A nanobody against a bacterial EF-Tu-like domain

A face built from β-strands and their connecting loops poses a mixed chemical problem. Its hydrophobic side chains need covering, while the charged groups and backbone atoms beside them need partners to replace any water they lose. Here the face belongs to a translation elongation factor EFTu-like domain-containing protein from the Patescibacteria group, and the binder is a 118-residue nanobody. None of the binders has been made or assayed, so every structure and binding effect is a prediction.

Target sequence: MVEKKETTPGEEIGKVIHYFGKAMVAVVRLTGNLAVGDTVKIMRDEEEREEKVESMQVDHQPVESGKAGDEVAIKVSSPTKEGAVVYKIA

Starting nanobody: QVQLVESGGGLVRPGGSLRLSCAASGSTDDLAIMGWYRQAPGKQRELVARITIVGRARYADSVKGRFTISRDNAKNAVYLQMNSLKPEDTAVYYCNAKKAWDRDTGYWGQGTQVTVSS

The predicted pose of the binder on its target:
């Protein structure tokens, strides 16, 4: 039996639940912690990319961090699909 | 540039119900938050309820359990169901909308009068 290796990019901390195309802002429902300065990998289907979290908003207010259960808005560098999985890698 | 048009206001007896509607038109991309504020004569405008694009609602304590906000994202419309109305709910009700990540810019309607009186 050939052993399969898990290739997850890191700790899963949320999923994208909405994307604002003009603003290029992804709304992420968190299942883990995320802070300004962290780097995340956003993955959907065969697409993946890294995004540094340079700013965050919760309820339209700037915040320095978010926790499980929060819906955080973050700026992203390209269109992001709903359902994309967000992993913290740094 | 976003235009907001409210409707559904009127005169109602205490204990009655009204449903307010607000439709957004113009550059309606990225409306992150829609909501209702009210202003009674001689008072400051106050938040009544707001709802995000993903359906998370918040209410002023004075209306919890009596008012329900909802939105139809396809129509860029927001609604306020007002039940168990009281004389202190008498005010002009204003629709408000805010775009995602914008620098707190808000768009306002012209308002609709709600009067609760015997």
């Amino acid at each position: 039996m050939v052993e399969k290796k898990e290739t997850t990019p890191g700790e899963e901390i949320g999923k994208v639940i909405h994307y604002f195309g003009k603003a290029m802002v992804a709304v992420v429902r968190l299942t883990g912690n995320l802070a300004v300065g962290d780097t995340v990998k956003i993955m959907r289907d065969e697409e993946e990319r890294e995004e540094k979290v340079e700013s965050m908003q919760v309820d339209h207010q700037p915040v320095e961090s978010g926790k499980a259960g929060d819906e955080v808005a973050i700026k992203v560098s390209s269109p992001t699909k709903e359902g994309a999985v967000v992993y913290k890698i740094a | 540039q976003v235009q907001l048009v409210e409707s559904g206001g009127g005169l109602v007896r205490p204990g009655g119900s009204l449903r307010l509607s607000c439709a957004a038109s113009g550059s309606t991309d990225d409306l992150a938050i829609m909501g209702w504020y009210r202003q009674a004569p001689g008072k400051q405008r106050e938040l009544v309820a707001r709802i995000t694009i993903v359906g998370r609602a918040r209410y002023a304590d004075s209306v919890k359990g009596r008012f329900t906000i909802s939105r139809d994202n396809a129509k860029n419309a927001v609604y306020l169901q007002m039940n168990s109305l009281k004389p202190e709910d008498t005010a002009v009700y204003y629709c408000n909308a805010k775009k995602a990540w914008d620098r707190d810019t808000g768009y306002w309607g012209q308002g609709t009068q709600v009067t609760v009186s015997s």

Numbering runs sequentially along each chain, without an antibody scheme. In the starting model, the binder's CDR1 lies against target F20, K22 and H60, and CDR2 reaches target I17, H18, F20 and D59. CDR3 meets target F20, H60 and a patch around V25 and A73. All replacements are in the binder, and each mutant is compared with the parent sequence, the best design up to that point.

The first mutant, D29N+D30N+I53S+K98D, scores far below the parent sequence and has no reliable docked structure. In the parent, binder D29 and D30 lie against target K22, with D30 also hydrogen-bonding to the backbone of target G21, K22 and A23. Binder I53 covers target H18 and F20, and binder K98 rests on target H60. Removing negative charge beside a lysine, shrinking a hydrophobic group and reversing a charge could each contribute.

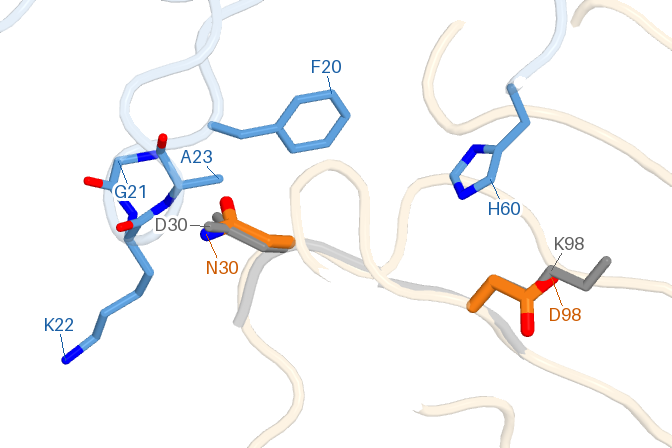
D30N and K98D, laid onto the parent's pose near target F20, K22 and H60, with old side chains gray, new ones orange and target residues blue. In every panel, a dashed line is a polar contact in that particular model; only those that persist from model to model count as bonds in the text.

L31I+R58K+W101G+G106E is predicted to be roughly neutral. Binder W101 had spread across target V25, S55, M56, Q57, A73, I74 and K75, whereas glycine offers only a backbone hydrogen bond to Q57. Binder K58 merely grazes target D59, but binder R50 gains a salt bridge to it and binder I33 packs against it. Positions 31 and 106 make little or no contact. The new interactions may compensate, though they hardly explain how so large a ring can be spared. The parent stays.

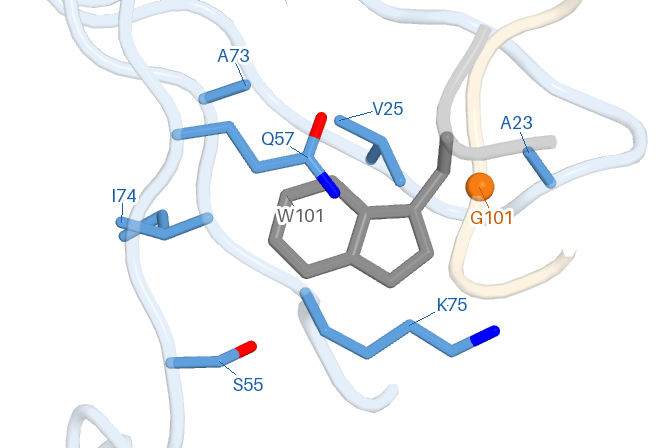
W101G beside target V25, S55, Q57, A73 and K75.

A100S+W101F is expected to be a weaker binder, and its placement is uncertain. Serine puts a polar group where binder A100 touched target F20, and phenylalanine is smaller than tryptophan and lacks its hydrogen-bond donor. Either CDR3 replacement could be responsible.

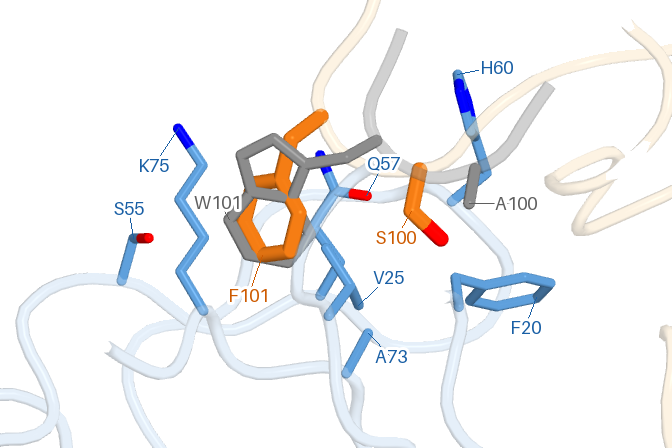
W101F and A100S near target F20, V25, Q57 and A73.

D104Q is predicted to be harmless but no improvement, and is not kept. The CDR3 aspartate only brushed target H60 and the glutamine finds no lasting partner, so this charge seems to matter little.

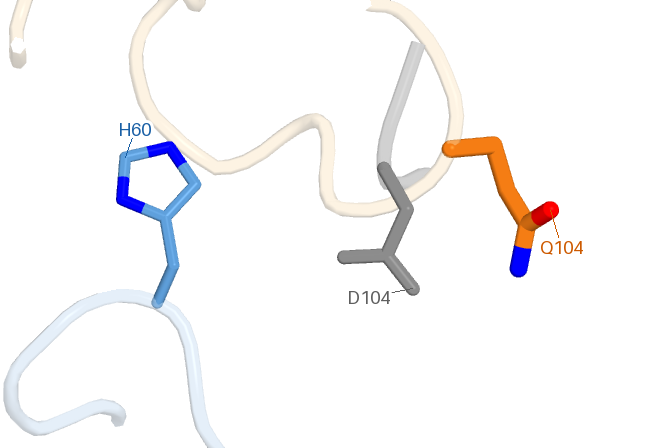
D104Q near target H60.

W101R scores far below the parent, with no dependable pose. Arginine brings a flexible, charged chain to the patch that the indole covered. It would probably pay to shed water beside target V25 and A73, and might be repelled by target K75.

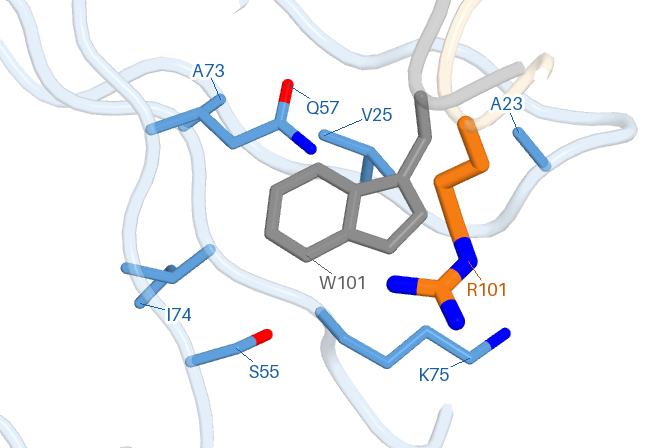
W101R among target V25, Q57, A73 and K75.

D30Y+W101R is also predicted to be strongly deleterious, again without a settled pose. Tyrosine displaces the carboxylate that bonded to the backbone of target G21 to A23, but W101R alone produces a loss of this kind, so little can be learned about position 30.

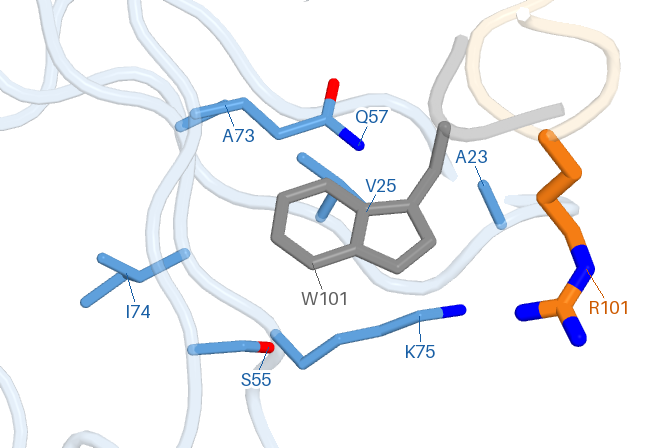
W101R, laid onto the parent's pose near target V25, A73 and K75.

For A32F+A100G, the prediction is sharply diminished binding and no trustworthy complex. Both binder alanines sit against target F20. A phenyl ring in CDR1 may crowd that residue, while glycine in CDR3 removes a methyl contact and may loosen the loop.

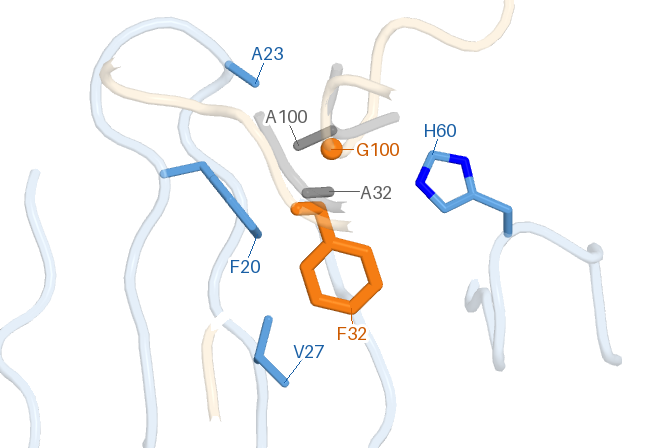
A32F and A100G near target F20, A23, V27 and H60.

K99T scores level with the parent and is set aside. This CDR3 position hydrogen-bonds to target H60 through its own backbone, which threonine does equally, a likely reason for the tolerance. Binder D30 loses its bond to the backbone of target K22 at no evident cost.

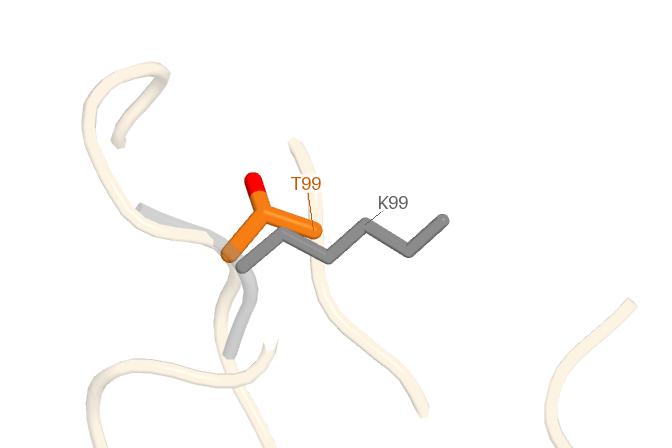
K99T, with no target residue close enough to be drawn.

I33V+W101Q is expected to be a much weaker binder and cannot be placed with confidence. Valine shortens the CDR1 side chain resting on target H60, and glutamine substitutes a flexible amide for the broad ring at 101. Lost hydrophobic coverage is a plausible cause, but the two effects are not separated.

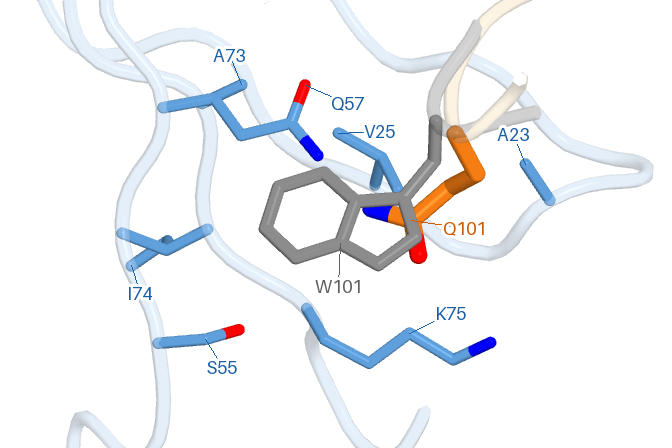
W101Q beside target V25, S55, Q57 and A73.

I33S is predicted to boost binding. Isoleucine simply packed against target H60, whereas the serine hydroxyl forms a hydrogen bond with it. Histidine can donate or accept such bonds, so a small polar neighbor plausibly suits it better than a hydrocarbon. Nearby, binder R103 comes to rest on target P62, and binder K99 gives up its backbone bond to H60. This mutant becomes the parent sequence.

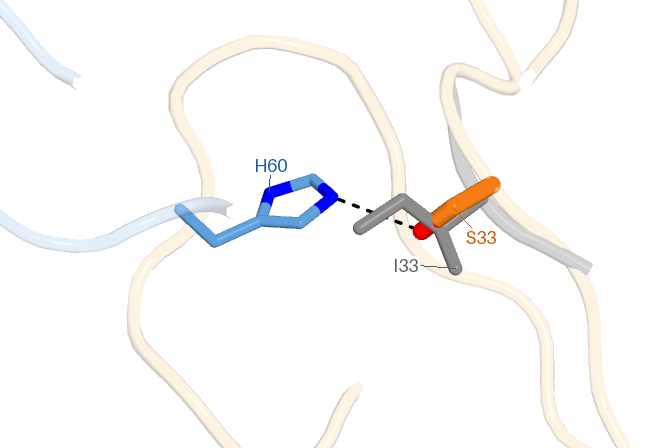
I33S beside target H60.

W101G, made alone in this new parent, is predicted to be very harmful and leaves no credible pose. It strips away the ring that covered target V25, S55 to Q57 and A73 to K75. The same glycine was tolerated alongside L31I, R58K and G106E, when binder I33 was still present. Dependence on the ring therefore appears to vary with the rest of the interface.

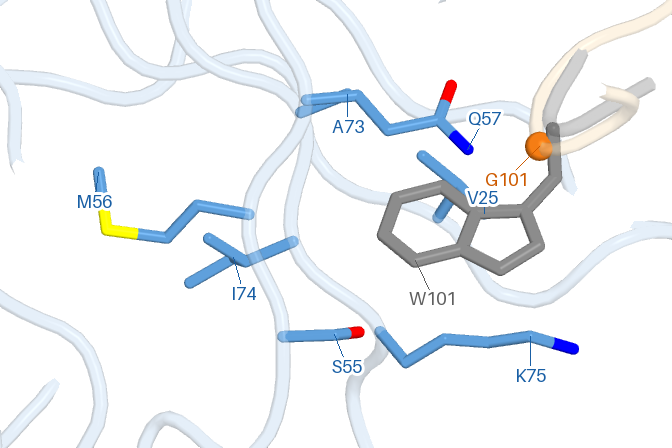
W101G near target V25, M56, Q57, A73 and K75.

L31Y+K98R+W101Y+D104G scores above the parent, and all four replacements are carried forward. Binder Y101 keeps most of the tryptophan's packing, though not that on target M56, and adds hydrogen bonds to the side chain of target S55 and the backbone of S55 and A73. A phenol seems well matched to a hydrophobic patch with polar edges, although its contribution is not isolated. Binder R98 still lies on target H60, Y31 only skims target F20, and G104 has no steady contact. Binder A100 gains packing on target V25, while binder D30, D102 and R103 lose links to target A23, H60 and P62, respectively.

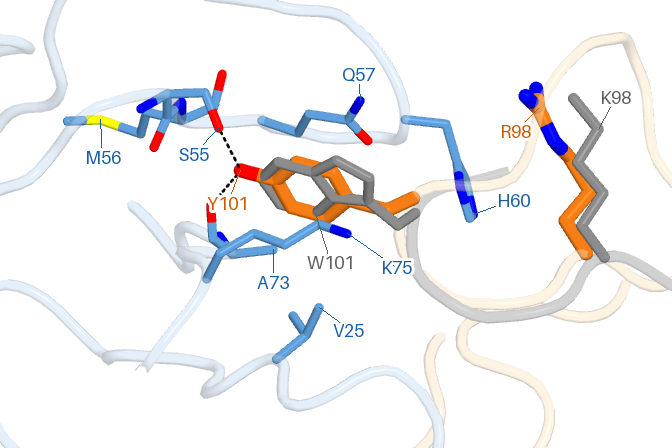
W101Y and K98R near target V25, S55, Q57, H60 and A73.

T28D+D29A+Y31I+Y101T is predicted to diminish binding greatly, and no pose is well supported. In CDR1 it alters T28, a hydrogen-bond partner of target K22, and two residues that make only glancing contact. Threonine at 101 is probably too short to reproduce the tyrosine's packing and hydrogen bonds, but the CDR1 changes may share the blame.

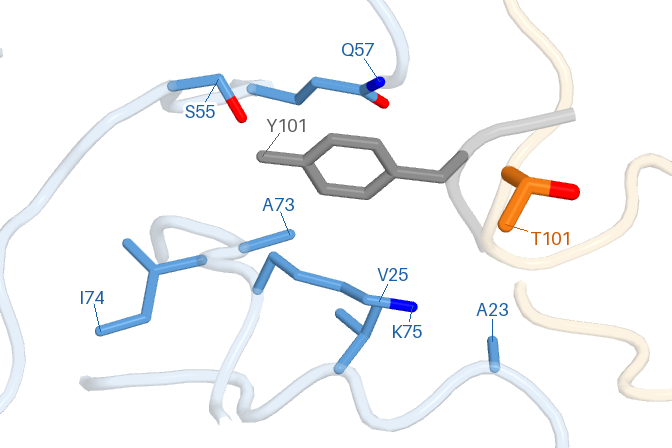
Y101T among target V25, S55, A73 and K75.

With Y101V alone, the score falls far below the parent's. Valine packs only against target A23, abandoning the tyrosine's patch and its bonds to target S55 and A73. Binder A100 also loses touch with target V25. Hydrophobicity is apparently insufficient here without reach or a polar tip.

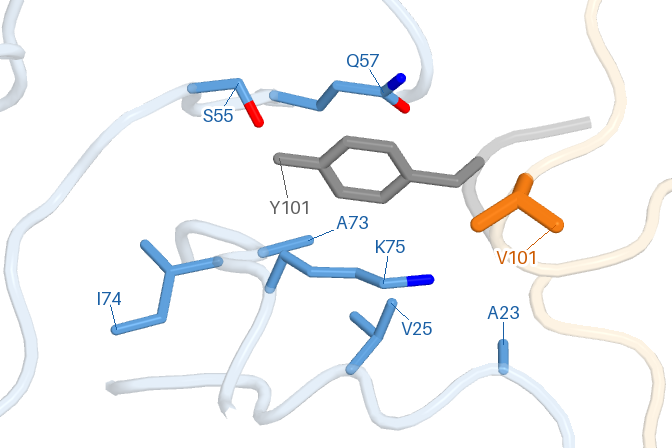
Y101V near target A23, V25, S55 and A73.

R56Y+R98L is predicted to be strongly deleterious. In the parent, binder R56 of CDR2 forms a salt bridge with target E71 and a hydrogen bond to the backbone of target G69, despite the like charge of target R29 nearby. Tyrosine packs on R29 and E71 and hydrogen-bonds to R29, but forfeits both the salt bridge and the backbone bond. Binder L98 still packs on target H60. The lost ion pair is an attractive explanation, yet the leucine cannot be excluded.

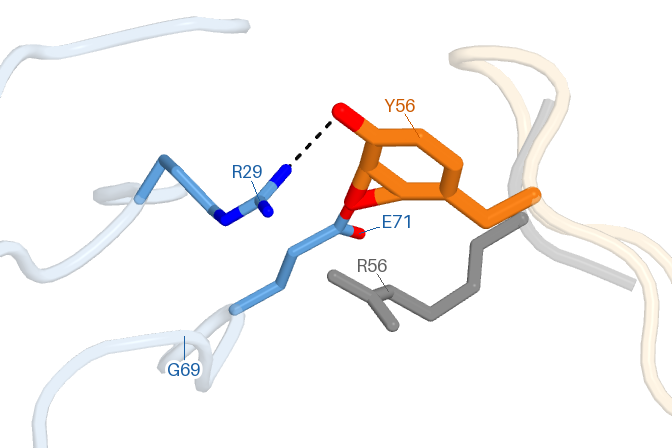
R56Y beside target R29, G69 and E71.

R58K+A100T is predicted to be beneficial and becomes the parent sequence. Binder K58 retains the salt bridge to target D59, and binder T100 touches target F20 and V25 as alanine did. The branched threonine may fill that space more snugly, but unchanged partners neither explain the gain nor show which replacement supplies it.

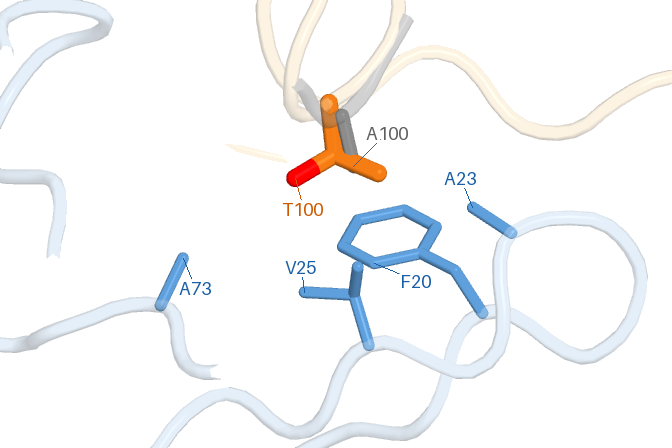
A100T near target F20, A23, V25 and A73.

R98L+T100A scores far below this parent and is discarded. Both positions keep their partners, target H60 for 98 and target F20 and V25 for 100, while binder R56 loses its bond to the backbone of target G69. These small shifts do not account for the size of the drop. Alanine at 100 served in earlier parents, and both mutants containing L98 fare badly, so suspicion falls on the leucine, though it is never tried alone.

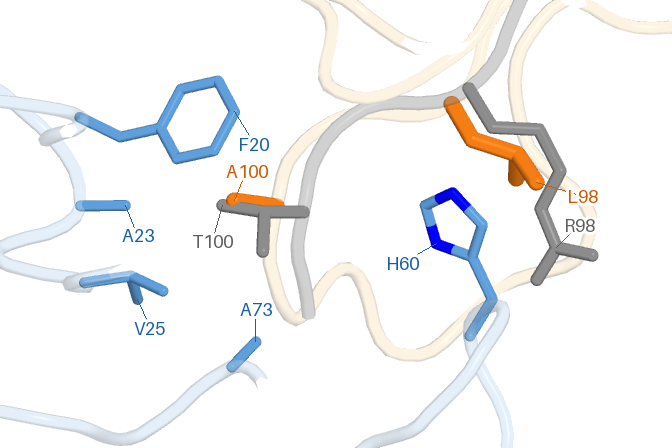
T100A and R98L near target F20, V25 and H60.

The best design overall carries L31Y+I33S+R58K+K98R+A100T+W101Y+D104G. It is expected to be a far stronger binder than the starting nanobody, and its interface is modelled with confidence.

Final nanobody: QVQLVESGGGLVRPGGSLRLSCAASGSTDDYASMGWYRQAPGKQRELVARITIVGRAKYADSVKGRFTISRDNAKNAVYLQMNSLKPEDTAVYYCNARKTYDRGTGYWGQGTQVTVSS

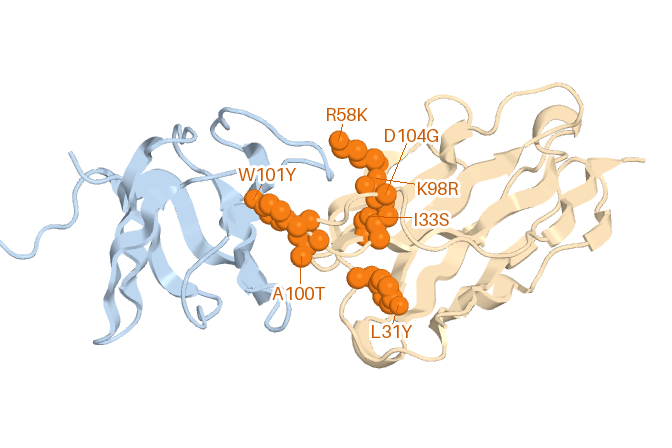
The final complex, with the target pale blue, the binder pale orange and side chains that differ from the start as orange spheres.

The predictions favor a large aromatic residue at binder position 101, covering target V25, Q57 and A73 to K75, with tyrosine also able to bond to S55 and A73. Beside target H60 they favor serine at 33 and, less certainly, a long basic side chain at 98. The best model surrounds target F20 with binder D30, a compact A32 and T100, and I53, while I53 and V54 cover target H18 and I17. Complementary charges complete it: binder D29 with target K22, R56 with E71, and K58 with D59. Support for most of these comes from contacts and combined replacements.

Arginine, valine and usually glycine at 101 are predicted to be harmful. Leucine or aspartate at 98, bulk at 32 and loss of the arginine at 56 occur only in poorly scoring combinations and warrant caution. Positions 99 and 104, whose side chains contribute little contact, appear freer to vary.